Target, an acylphosphatase from Gordonia sp.: MSATQQRLTAWVHGHVQGVGFRWWTRSRALELGLVGYAANQADGRVLVVAEGPRADLDQLVDWLRNGNTPGQVTLVVDDFSVARRDLQGFHER

Starting antibody Fv: VH: QVQLQQSGAELARPGASVKLSCKATGYTSPQTLMQWVKQRPGQGMEWIGAIDLDDGVTRYTQKFKGKATLTADKSSSTAFMQLRSLASEDSAVYYCARTDYGPGRIKEMYWGQGTTLTVSS VL: QAVVTQESALTTSPGETVTLTCRSSTGAVTTSHLANWVQEKPDHLFTGLIGGTSNRSPGVPARFSGSLIGDKAALTITGAQTEDEAIYFCALFYNAVYVFGGGTKLTVL

Predicted complex (target, then binder):
């Protein structure tokens, strides 16, 4: 297990609500062993919060930008910070 | 060792409903996904859907929306699939498959023994 | 709708290396398709082998490996054994659901 954990906060823009995007994201995150959540936002975005090793977080961001997502992703704004370690599992919110 | 025990064979009439069960025994992980698969003789396999045993969130293949309903009893580690409005094409063997997720990329996948459903016309 | 295509049958011999492939009608298979490989032996005995393209499930023999080869997902058995005679299904993740291929019957003679 990697000793270094980070926190990803990603804002996903596009046609990403009501299309299975949160379940798609959850499935990828679980395959990478990440914890966190994907949450619909009132403005139509999806917020993705994930914690784990930086390399796995980078893979998740790549999949959000370039993967075979449901709907249509137009922009991903990502930020990395120190892991808070207050998350368990990966869930839709 | 984790084992999945599915309910016994079912015989049903067209128009009826049945509820199939899949009980996990043994060690469980913090996040467990229970998936359901349909296999007809001489035909391929169809993924029906999945339910997260921790929070009850479900996902279905479009063909099975309205046909299948997935539920779970977290305290007994049992998943259920109800099939409604049965027709001859629903005759099949139905499998549950459990995926346990852990830290890193380690995961464990287990399959049940299958439940045969026969819908007599 | 996506169609997942596998070889219908393959024959190999003990000790040989054999590769099964899994093709998508929608284009190249990528890591985000989360390719899964499942083995079916007689009496409907299913064993999950590979998930997430290349992640071997615990307890699965090391001779089984998953990868992407060209535009396809692939399951390679390095040093096939007679007990590997089985039907192998792949499944690919599309639009938040899985789609199975038709399965490959592997004969080991």
């Amino acid at each position: 297990m990697s000793a270094t954990q980070q926190r990803l906060t990603a804002w996903v823009h596009g046609h990403v609500q009501g299309v299975g995007f949160r379940w798609w994201t959850r499935s990828r995150a679980l395959e990478l062993g990440l914890v966190g959540y994907a949450a619909n936002q009132a403005d139509g975005r999806v917020l993705v919060v994930a914690e784990g090793p930086r390399a796995d977080l980078d893979q998740l961001v790549d999949w959000l930008r370039n993967g075979n997502t449901p709907g249509q992703v137009t922009l991903v704004v990502d930020d990395f910070s120190v892991a808070r370690r207050d998350l368990q599992g990966f869930h839709e919110r | 060792q984790v084992q999945l025990q599915q309910s016994g064979a079912e015989l049903a009439r067209p128009g009826a409903s049945v509820k199939l069960s899949c009980k996990a025994t043994g060690y469980t992980s913090p996040q467990t996904l229970m998936q359901w698969v349909k296999q007809r003789p001489g035909q391929g396999m169809e993924w029906i859907g999945a339910i997260d045993l921790d929070d009850g969130v479900t996902r279905y293949t479009q063909k099975f929306k309205g046909k299948a309903t997935l539920t779970a009893d977290k305290s007994s580690s049992t998943a259920f699939m109800q099939l409604r409005s049965l027709a001859s094409e629903d005759s099949a063997v139905y499998y549950c498959a459990r995926t346990d997720y852990g830290p890193g990329r380690i995961k464990e996948m287990y399959w049940g023994q299958g439940t045969t459903l026969t819908v007599s016309s | 709708q996506a169609v997942v295509t596998q070889e219908s049958a393959l024959t190999t011999s003990p000790g040989e290396t054999v590769t099964l492939t899994c093709r998508s009608s929608t284009g190249a298979v990528t890591t985000s398709h989360l390719a899964n490989w499942v083995q079916e032996k007689p009496d409907h005995l299913f064993t999950g082998l590979i998930g997430g393209t290349s992640n071997r499930s615990p307890g699965v023999p090391a001779r089984f490996s998953g990868s992407l080869i060209g535009d396809k997902a692939a399951l390679t058995i390095t040093g096939a054994q007679t007990e590997d005679e089985a039907i192998y299904f792949c499944a690919l993740f599309y639009n938040a659901v899985y789609v199975f291929g038709g399965g490959t019957k592997l004969t080991v003679l």

The site centers on a target helix carrying W23, W24, R26, S27, R28, L30, E31 and L32. Around it lie D56, Q59 and W63 on another helix, the loop around N68, and a strand bearing H91. Binder residues are marked VH or VL and numbered sequentially along each chain; unmarked residues belong to the target. All structures and outcomes here are computed predictions, untested by experiment. Each round is compared with the reference, the best design up to that point.

## Round 1: VH D54L + VL T31I

VH D54 in CDR-H2 only grazes H91, while VL T31 in CDR-L1 hydrogen-bonds to W63 and packs against it. The variant is predicted to bind less avidly than the reference. It has no reliable docked structure. Isoleucine lacks threonine's hydrogen-bonding hydroxyl, which may matter, but either swap could be responsible.

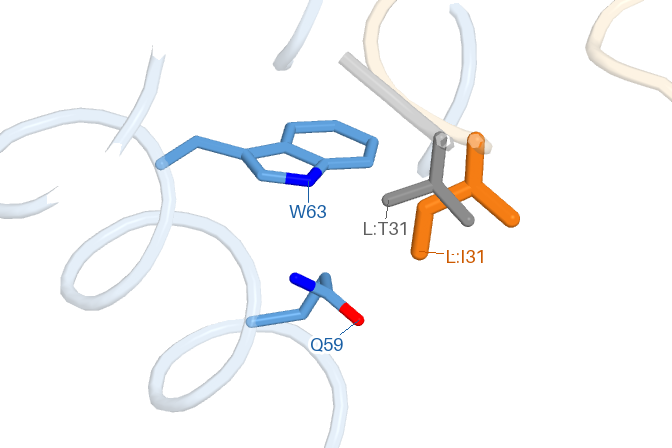
VL T31I beside target Q59 and W63, with the old side chain gray, the new one orange and target residues blue. Throughout, dashed lines are the polar contacts of just the one model drawn; the text goes by what most predictions agree on, which may be fewer bonds.

## Round 2: VH Y101I

VH Y101 in CDR-H3 rests against L30. The predicted binding verdict is strongly unfavorable, and the complex no longer settles into a credible arrangement. Isoleucine is hydrophobic, but its short, branched shape probably cannot replace a flat ring lying against the helix.

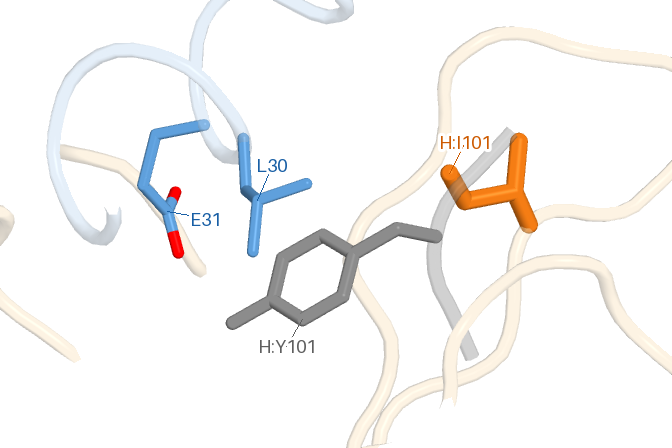
VH Y101I overlaid on the reference pose, near L30 and E31.

## Round 3: VL F93Y

VL F93 in CDR-L3 packs against W24, S27 and R28, and its backbone hydrogen-bonds to N68. For predicted binding, the swap is very harmful, leaving no dependable pose. Only a hydroxyl is added, so this niche may be too tight for it or offer it no polar partner.

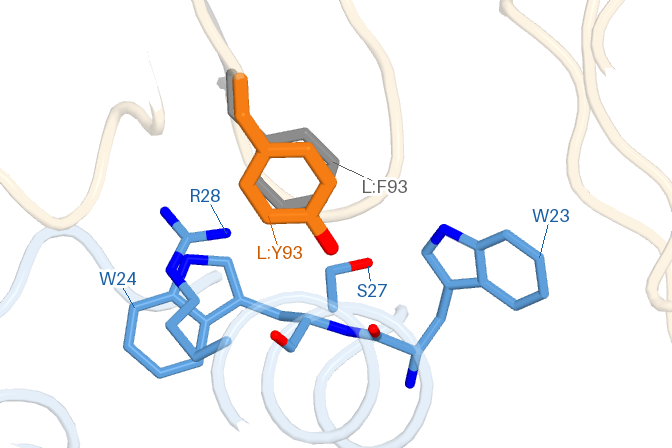
VL F93Y overlaid on the reference pose, among W23, W24, S27 and R28.

## Round 4: VH D52F

VH D52 in CDR-H2 lies against R26 and forms a salt bridge with it. The variant is predicted to bind more avidly and becomes the reference.

The new ring packs against W23, R26 and L30, plausibly covering a hydrophobic patch that aspartate could not use. R26 still has polar partners, since VH D54 and VH D55 now salt-bridge to it and VH Q31 hydrogen-bonds to it. VH Y101 also reaches E31, while VL T31 lets go of W63 and VH Q31 leaves the F90 backbone.

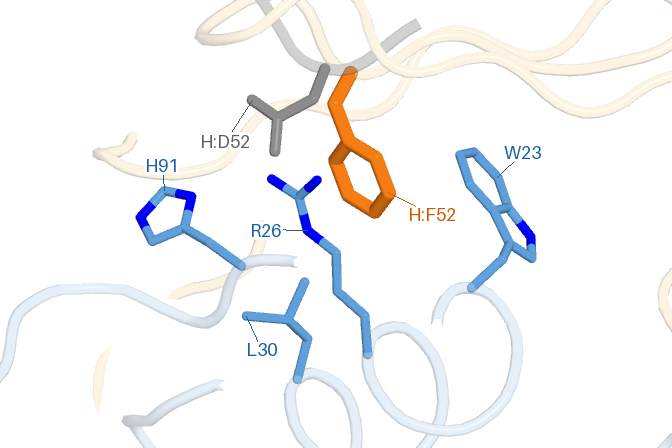
VH D52F with W23, R26, L30 and H91.

## Round 5: VH F52W + VH D55F

VH F52 covers W23, R26 and L30, and nearby VH D55 pairs with R26. The computed verdict on binding is strongly unfavorable, with no trustworthy placement of the antibody. The pair adds bulk and removes a favorable charge, and either could be the problem.

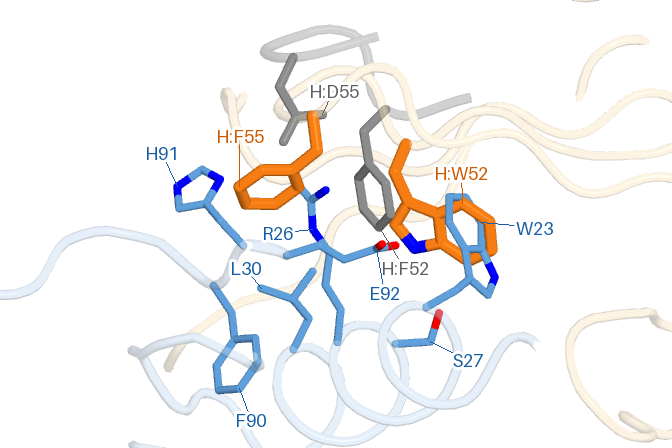
VH F52W + VH D55F overlaid on the reference pose, near W23, R26, L30 and H91.

## Round 6: VH Y101F

VH Y101 contacts L30 and E31. For predicted binding, the swap is about neutral, and it is not kept. Phenylalanine touches the same residues, suggesting that the ring does the work and the hydroxyl is dispensable. Small gains elsewhere, including a hydrogen bond from the VL A96 backbone to W24, bring no clear advantage.

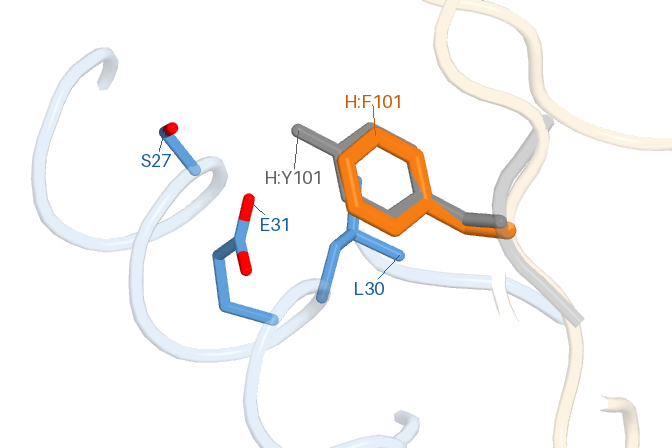
VH Y101F beside S27, L30 and E31.

## Round 7: VL G51I

VL G51 is a framework residue with no lasting target contact. The variant is expected to bind less avidly than the reference. Isoleucine just brushes E31, and VL A96 picks up W24 and P70, so the contacts do not explain the decline. A branched side chain may strain a spot suited to glycine.

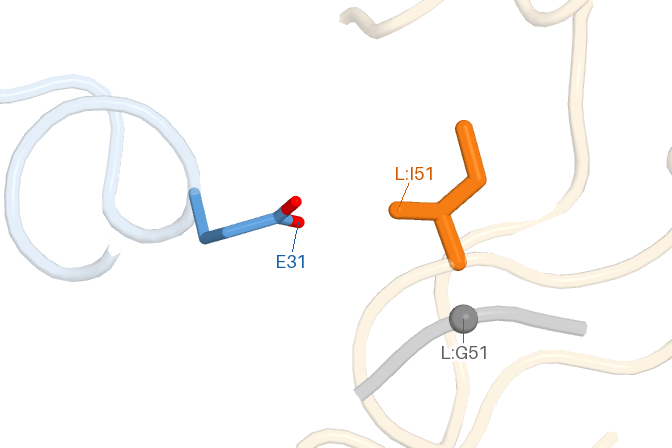
VL G51I near E31.

## Round 8: VH R59K + VH Y101N

VH R59 in CDR-H2 packs against W23, and VH Y101 against L30 and E31. The predicted verdict is strongly unfavorable, and no convincing complex emerges. Lysine keeps the charge but lacks arginine's flat end, which stacks well on tryptophan, while asparagine gives up the ring beside L30. This round cannot apportion the loss.

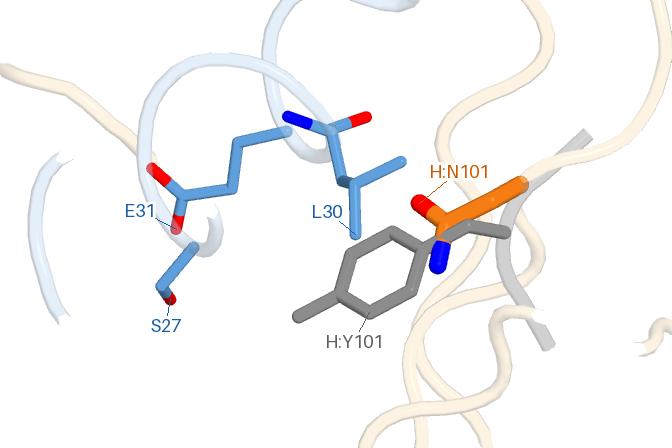
VH Y101N beside S27, L30 and E31.

## Round 9: VH A50V + VH F52W

VH A50 and VH F52 in CDR-H2 both touch W23, with VH F52 also covering R26 and L30. For computed binding, the pair is very harmful, and the docking becomes uncertain. Both side chains grow beside the same tryptophan, so crowding is plausible. VH F52W is shared with round 5 but is never tested alone.

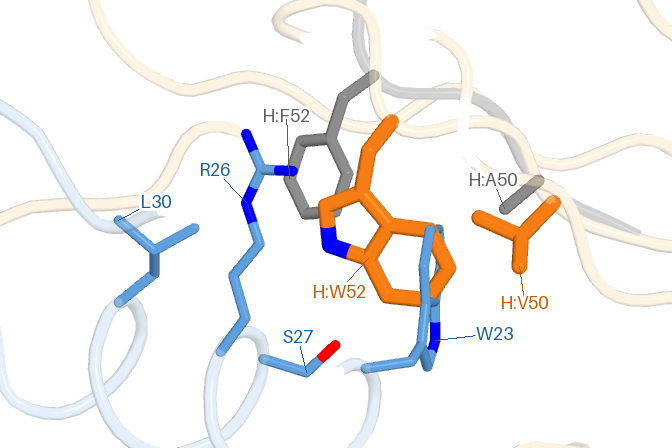
VH A50V + VH F52W overlaid on the reference pose, near W23, R26, S27 and L30.

## Round 10: VH Y101M + VL G52H

VH Y101 lies on L30 and E31, while VL G52 in CDR-L2 has no steady partner. The variant is predicted to bind less avidly than the reference.

Methionine keeps L30 but loses E31, which the histidine now packs against and hydrogen-bonds to. VH G104 loses its backbone hydrogen bond with G33, and VH R105 comes off L32. A looser CDR-H3 may outweigh the histidine's gain, though the swaps cannot be separated.

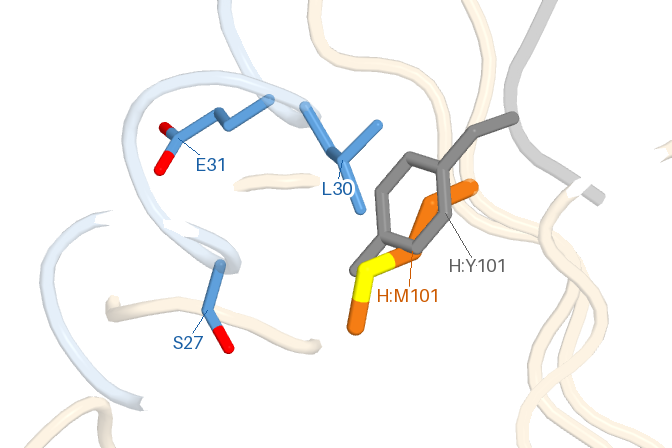
VH Y101M beside S27, L30 and E31.

## Round 11: VH Y101I + VL L34N

VH Y101 contacts L30 and E31, and VL L34 in CDR-L1 packs against R28 and W63. The modelled binding verdict is strongly unfavorable, with no well-defined pose. VH Y101I was already very damaging in round 2 and could account for this alone. Asparagine may also weaken the packing on W63, but that remains unresolved.

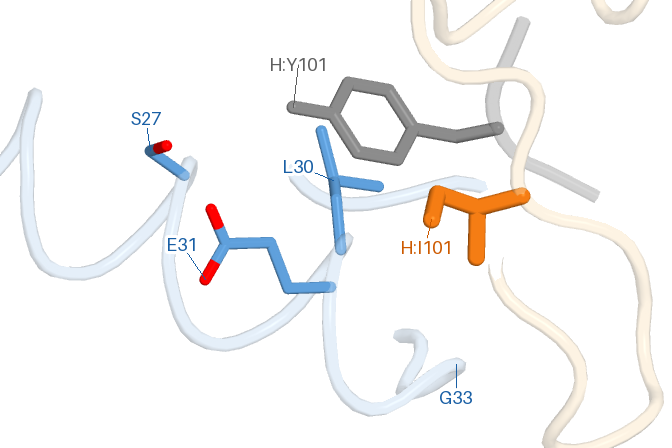
VH Y101I with S27, L30, E31 and G33.

## Round 12: VH Y101N

Here the ring of VH Y101, on L30 and E31, is the only thing changed. For predicted binding, the swap is very harmful, and the antibody finds no reliable position. A small polar amide is probably a poor cover for L30. This swap is enough to explain round 8, so VH R59K cannot be judged from that result.

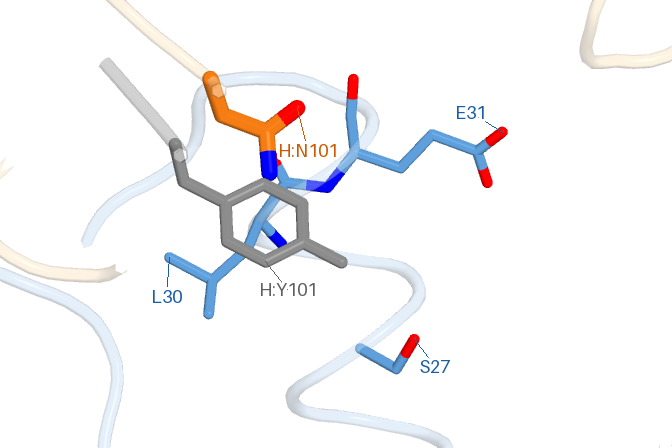
VH Y101N near S27, L30 and E31.

## Round 13: VH D55G

VH D55 forms a salt bridge with R26. The variant is expected to bind less avidly than the reference. Glycine makes no lasting contact, and new packing of VL A96 on W24 does not compensate. The lost charge pairing is the likely cause, perhaps along with a floppier loop.

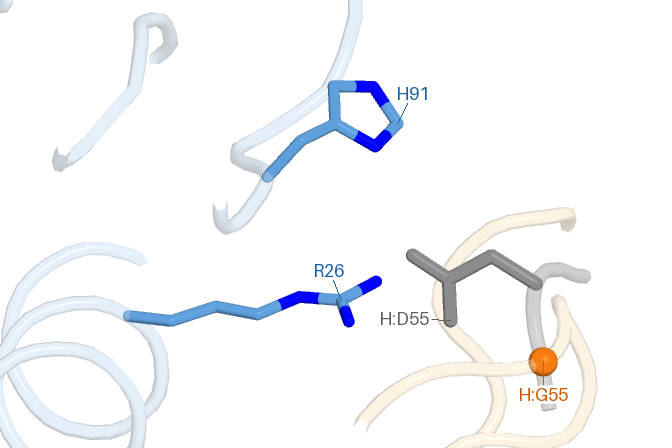
VH D55G near R26 and H91.

## Round 14: VH E108V + VL N95G

VH E108 in CDR-H3 has no steady target contact, and VL N95 in CDR-L3 packs against P70. The predicted verdict is strongly favorable, and both swaps enter the reference.

The backbone of VL G95 hydrogen-bonds to W24, while VH V108 stays off the target. VH D54 gains a hydrogen bond to H91, VL T31 regains its bond to W63, and VH Q31 switches from R26 to the F90 backbone. Glycine may let CDR-L3 settle closer, and valine may act indirectly through loop shape or net charge. Neither is isolated, so the credit goes to the pair.

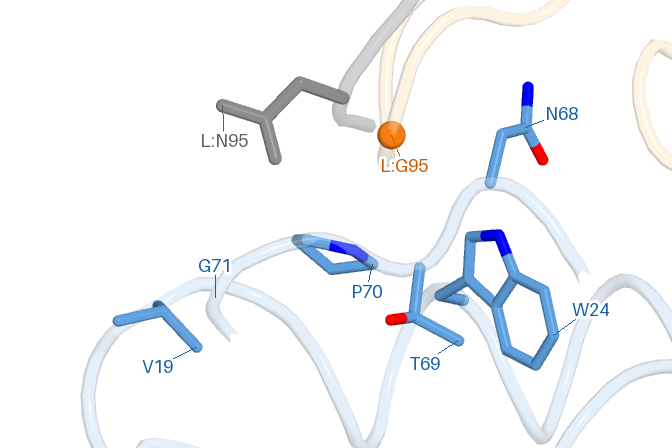
VL N95G among V19, W24, N68, T69 and P70.

## Round 15: VH D54Y + VH R105F

VH D54 salt-bridges to R26 and hydrogen-bonds to H91. VH R105 in CDR-H3 packs against L32 and salt-bridges to D56. For computed binding, the pair is very harmful, yielding no credible complex. Uncharged rings replace complementary charges on opposite sides of the site, and either loss could be responsible.

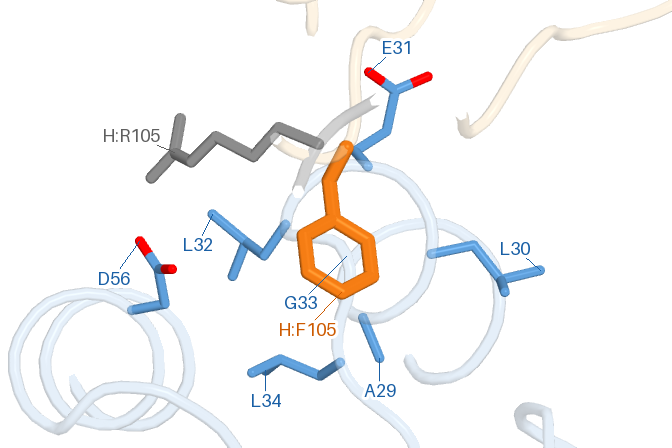
VH R105F overlaid on the reference pose, near L32, G33 and D56.

## Round 16: VH F52L + VH D55N

VH F52 sits on W23, R26 and L30, and VH D55 pairs with R26. The variant is predicted to bind far less avidly, and its placement is uncertain. Both swaps look conservative, yet leucine lacks the aromatic face and asparagine lacks the charge. Together they probably weaken the hold around R26.

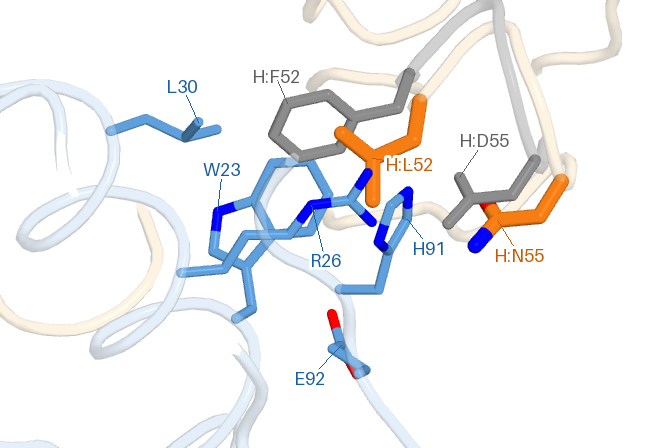
VH F52L + VH D55N overlaid on the reference pose, near W23, R26, L30 and H91.

## Round 17: VH Y101F + VH R105L

VH Y101 contacts L30 and E31, while VH R105 engages L32 and D56. The predicted verdict is strongly unfavorable.

Phenylalanine preserves its contacts, but leucine makes no steady ones. VH D54 loses H91 and VL T31 loses W63, with some gains around W23 and W24. Since VH Y101F was neutral in round 6, on an earlier reference, VH R105L is the likelier cause. It has neither the charge to pair with D56 nor, apparently, the reach to stay on L32.

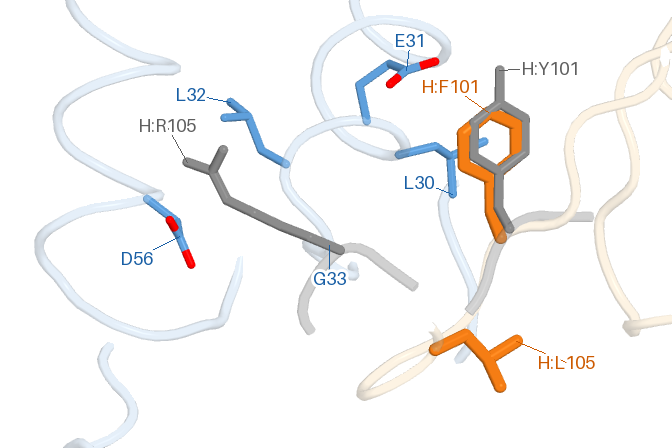
VH Y101F + VH R105L with L30, E31, L32 and D56.

## Round 18: VH V57G + VH Y101F + VL G52E

VH V57 in CDR-H2 packs against W23, VH Y101 lies on L30 and E31, and VL G52 grazes E31. For predicted binding, the combination is beneficial, and all three swaps are kept.

The backbone of VH G57 hydrogen-bonds to W23, and VH F101 retains L30 and E31. VH W47 gains W24, VH F52 gains S27 and VH Q31 returns to R26, while VH D54 releases H91 and VL T31 releases W63. VL E52 packs against E31 despite their like charges, which is hard to read as an advantage. A snugger fit along the helix may explain the improvement, but no single swap can claim it.

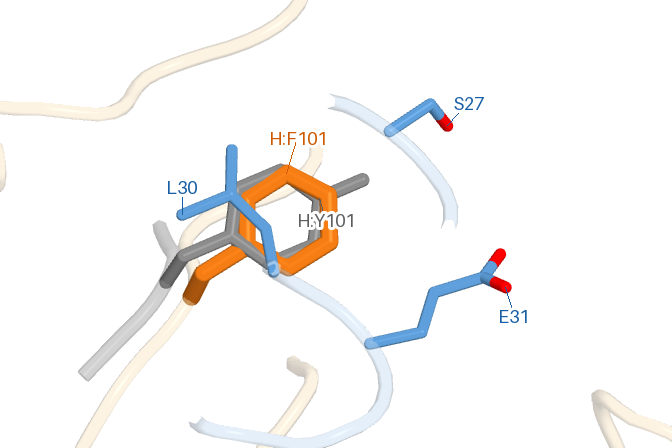
VH Y101F next to S27, L30 and E31.

## What the predictions favor

The best design overall carries VH D52F + VH V57G + VH Y101F + VH E108V + VL G52E + VL N95G. It is predicted to bind far better than the start, with a confidently modelled interface.

Its sequence: VH: QVQLQQSGAELARPGASVKLSCKATGYTSPQTLMQWVKQRPGQGMEWIGAIFLDDGGTRYTQKFKGKATLTADKSSSTAFMQLRSLASEDSAVYYCARTDFGPGRIKVMYWGQGTTLTVSS VL: QAVVTQESALTTSPGETVTLTCRSSTGAVTTSHLANWVQEKPDHLFTGLIGETSNRSPGVPARFSGSLIGDKAALTITGAQTEDEAIYFCALFYGAVYVFGGGTKLTVL

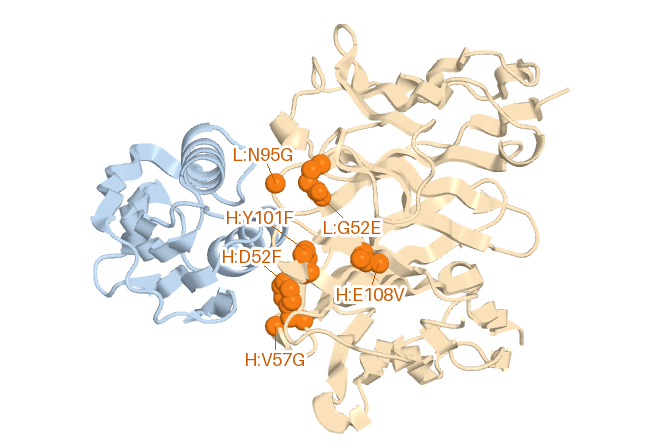
The whole final complex, with the target pale blue, the binder pale orange and side chains that differ from the start as orange spheres.

The predictions favor aromatic rings along the target's central helix: phenylalanine at VH 52 over W23, R26 and L30, phenylalanine or tyrosine at VH 101 against L30 and E31, and phenylalanine at VL 93 by W24, W63 and N68. VH R59 and VL L34 add packing, though neither is tested alone.

Around those rings, the favored designs match the target's charges. VH D54 and VH D55 meet R26, VH R105 meets D56, and VH K107 meets E31. Glycines at VH 57 and VL 95 appear in improved designs, with backbone hydrogen bonds to W23 and W24 respectively when introduced, but always alongside other swaps.

The predictions argue against a non-aromatic residue at VH 101, a hydroxyl on the VL 93 ring, isoleucine at VL 51, and removing the charge at VH 55 or, probably, VH 105. Extra bulk at VH 50 and VH 52 also looks risky, although that evidence comes only from combined swaps.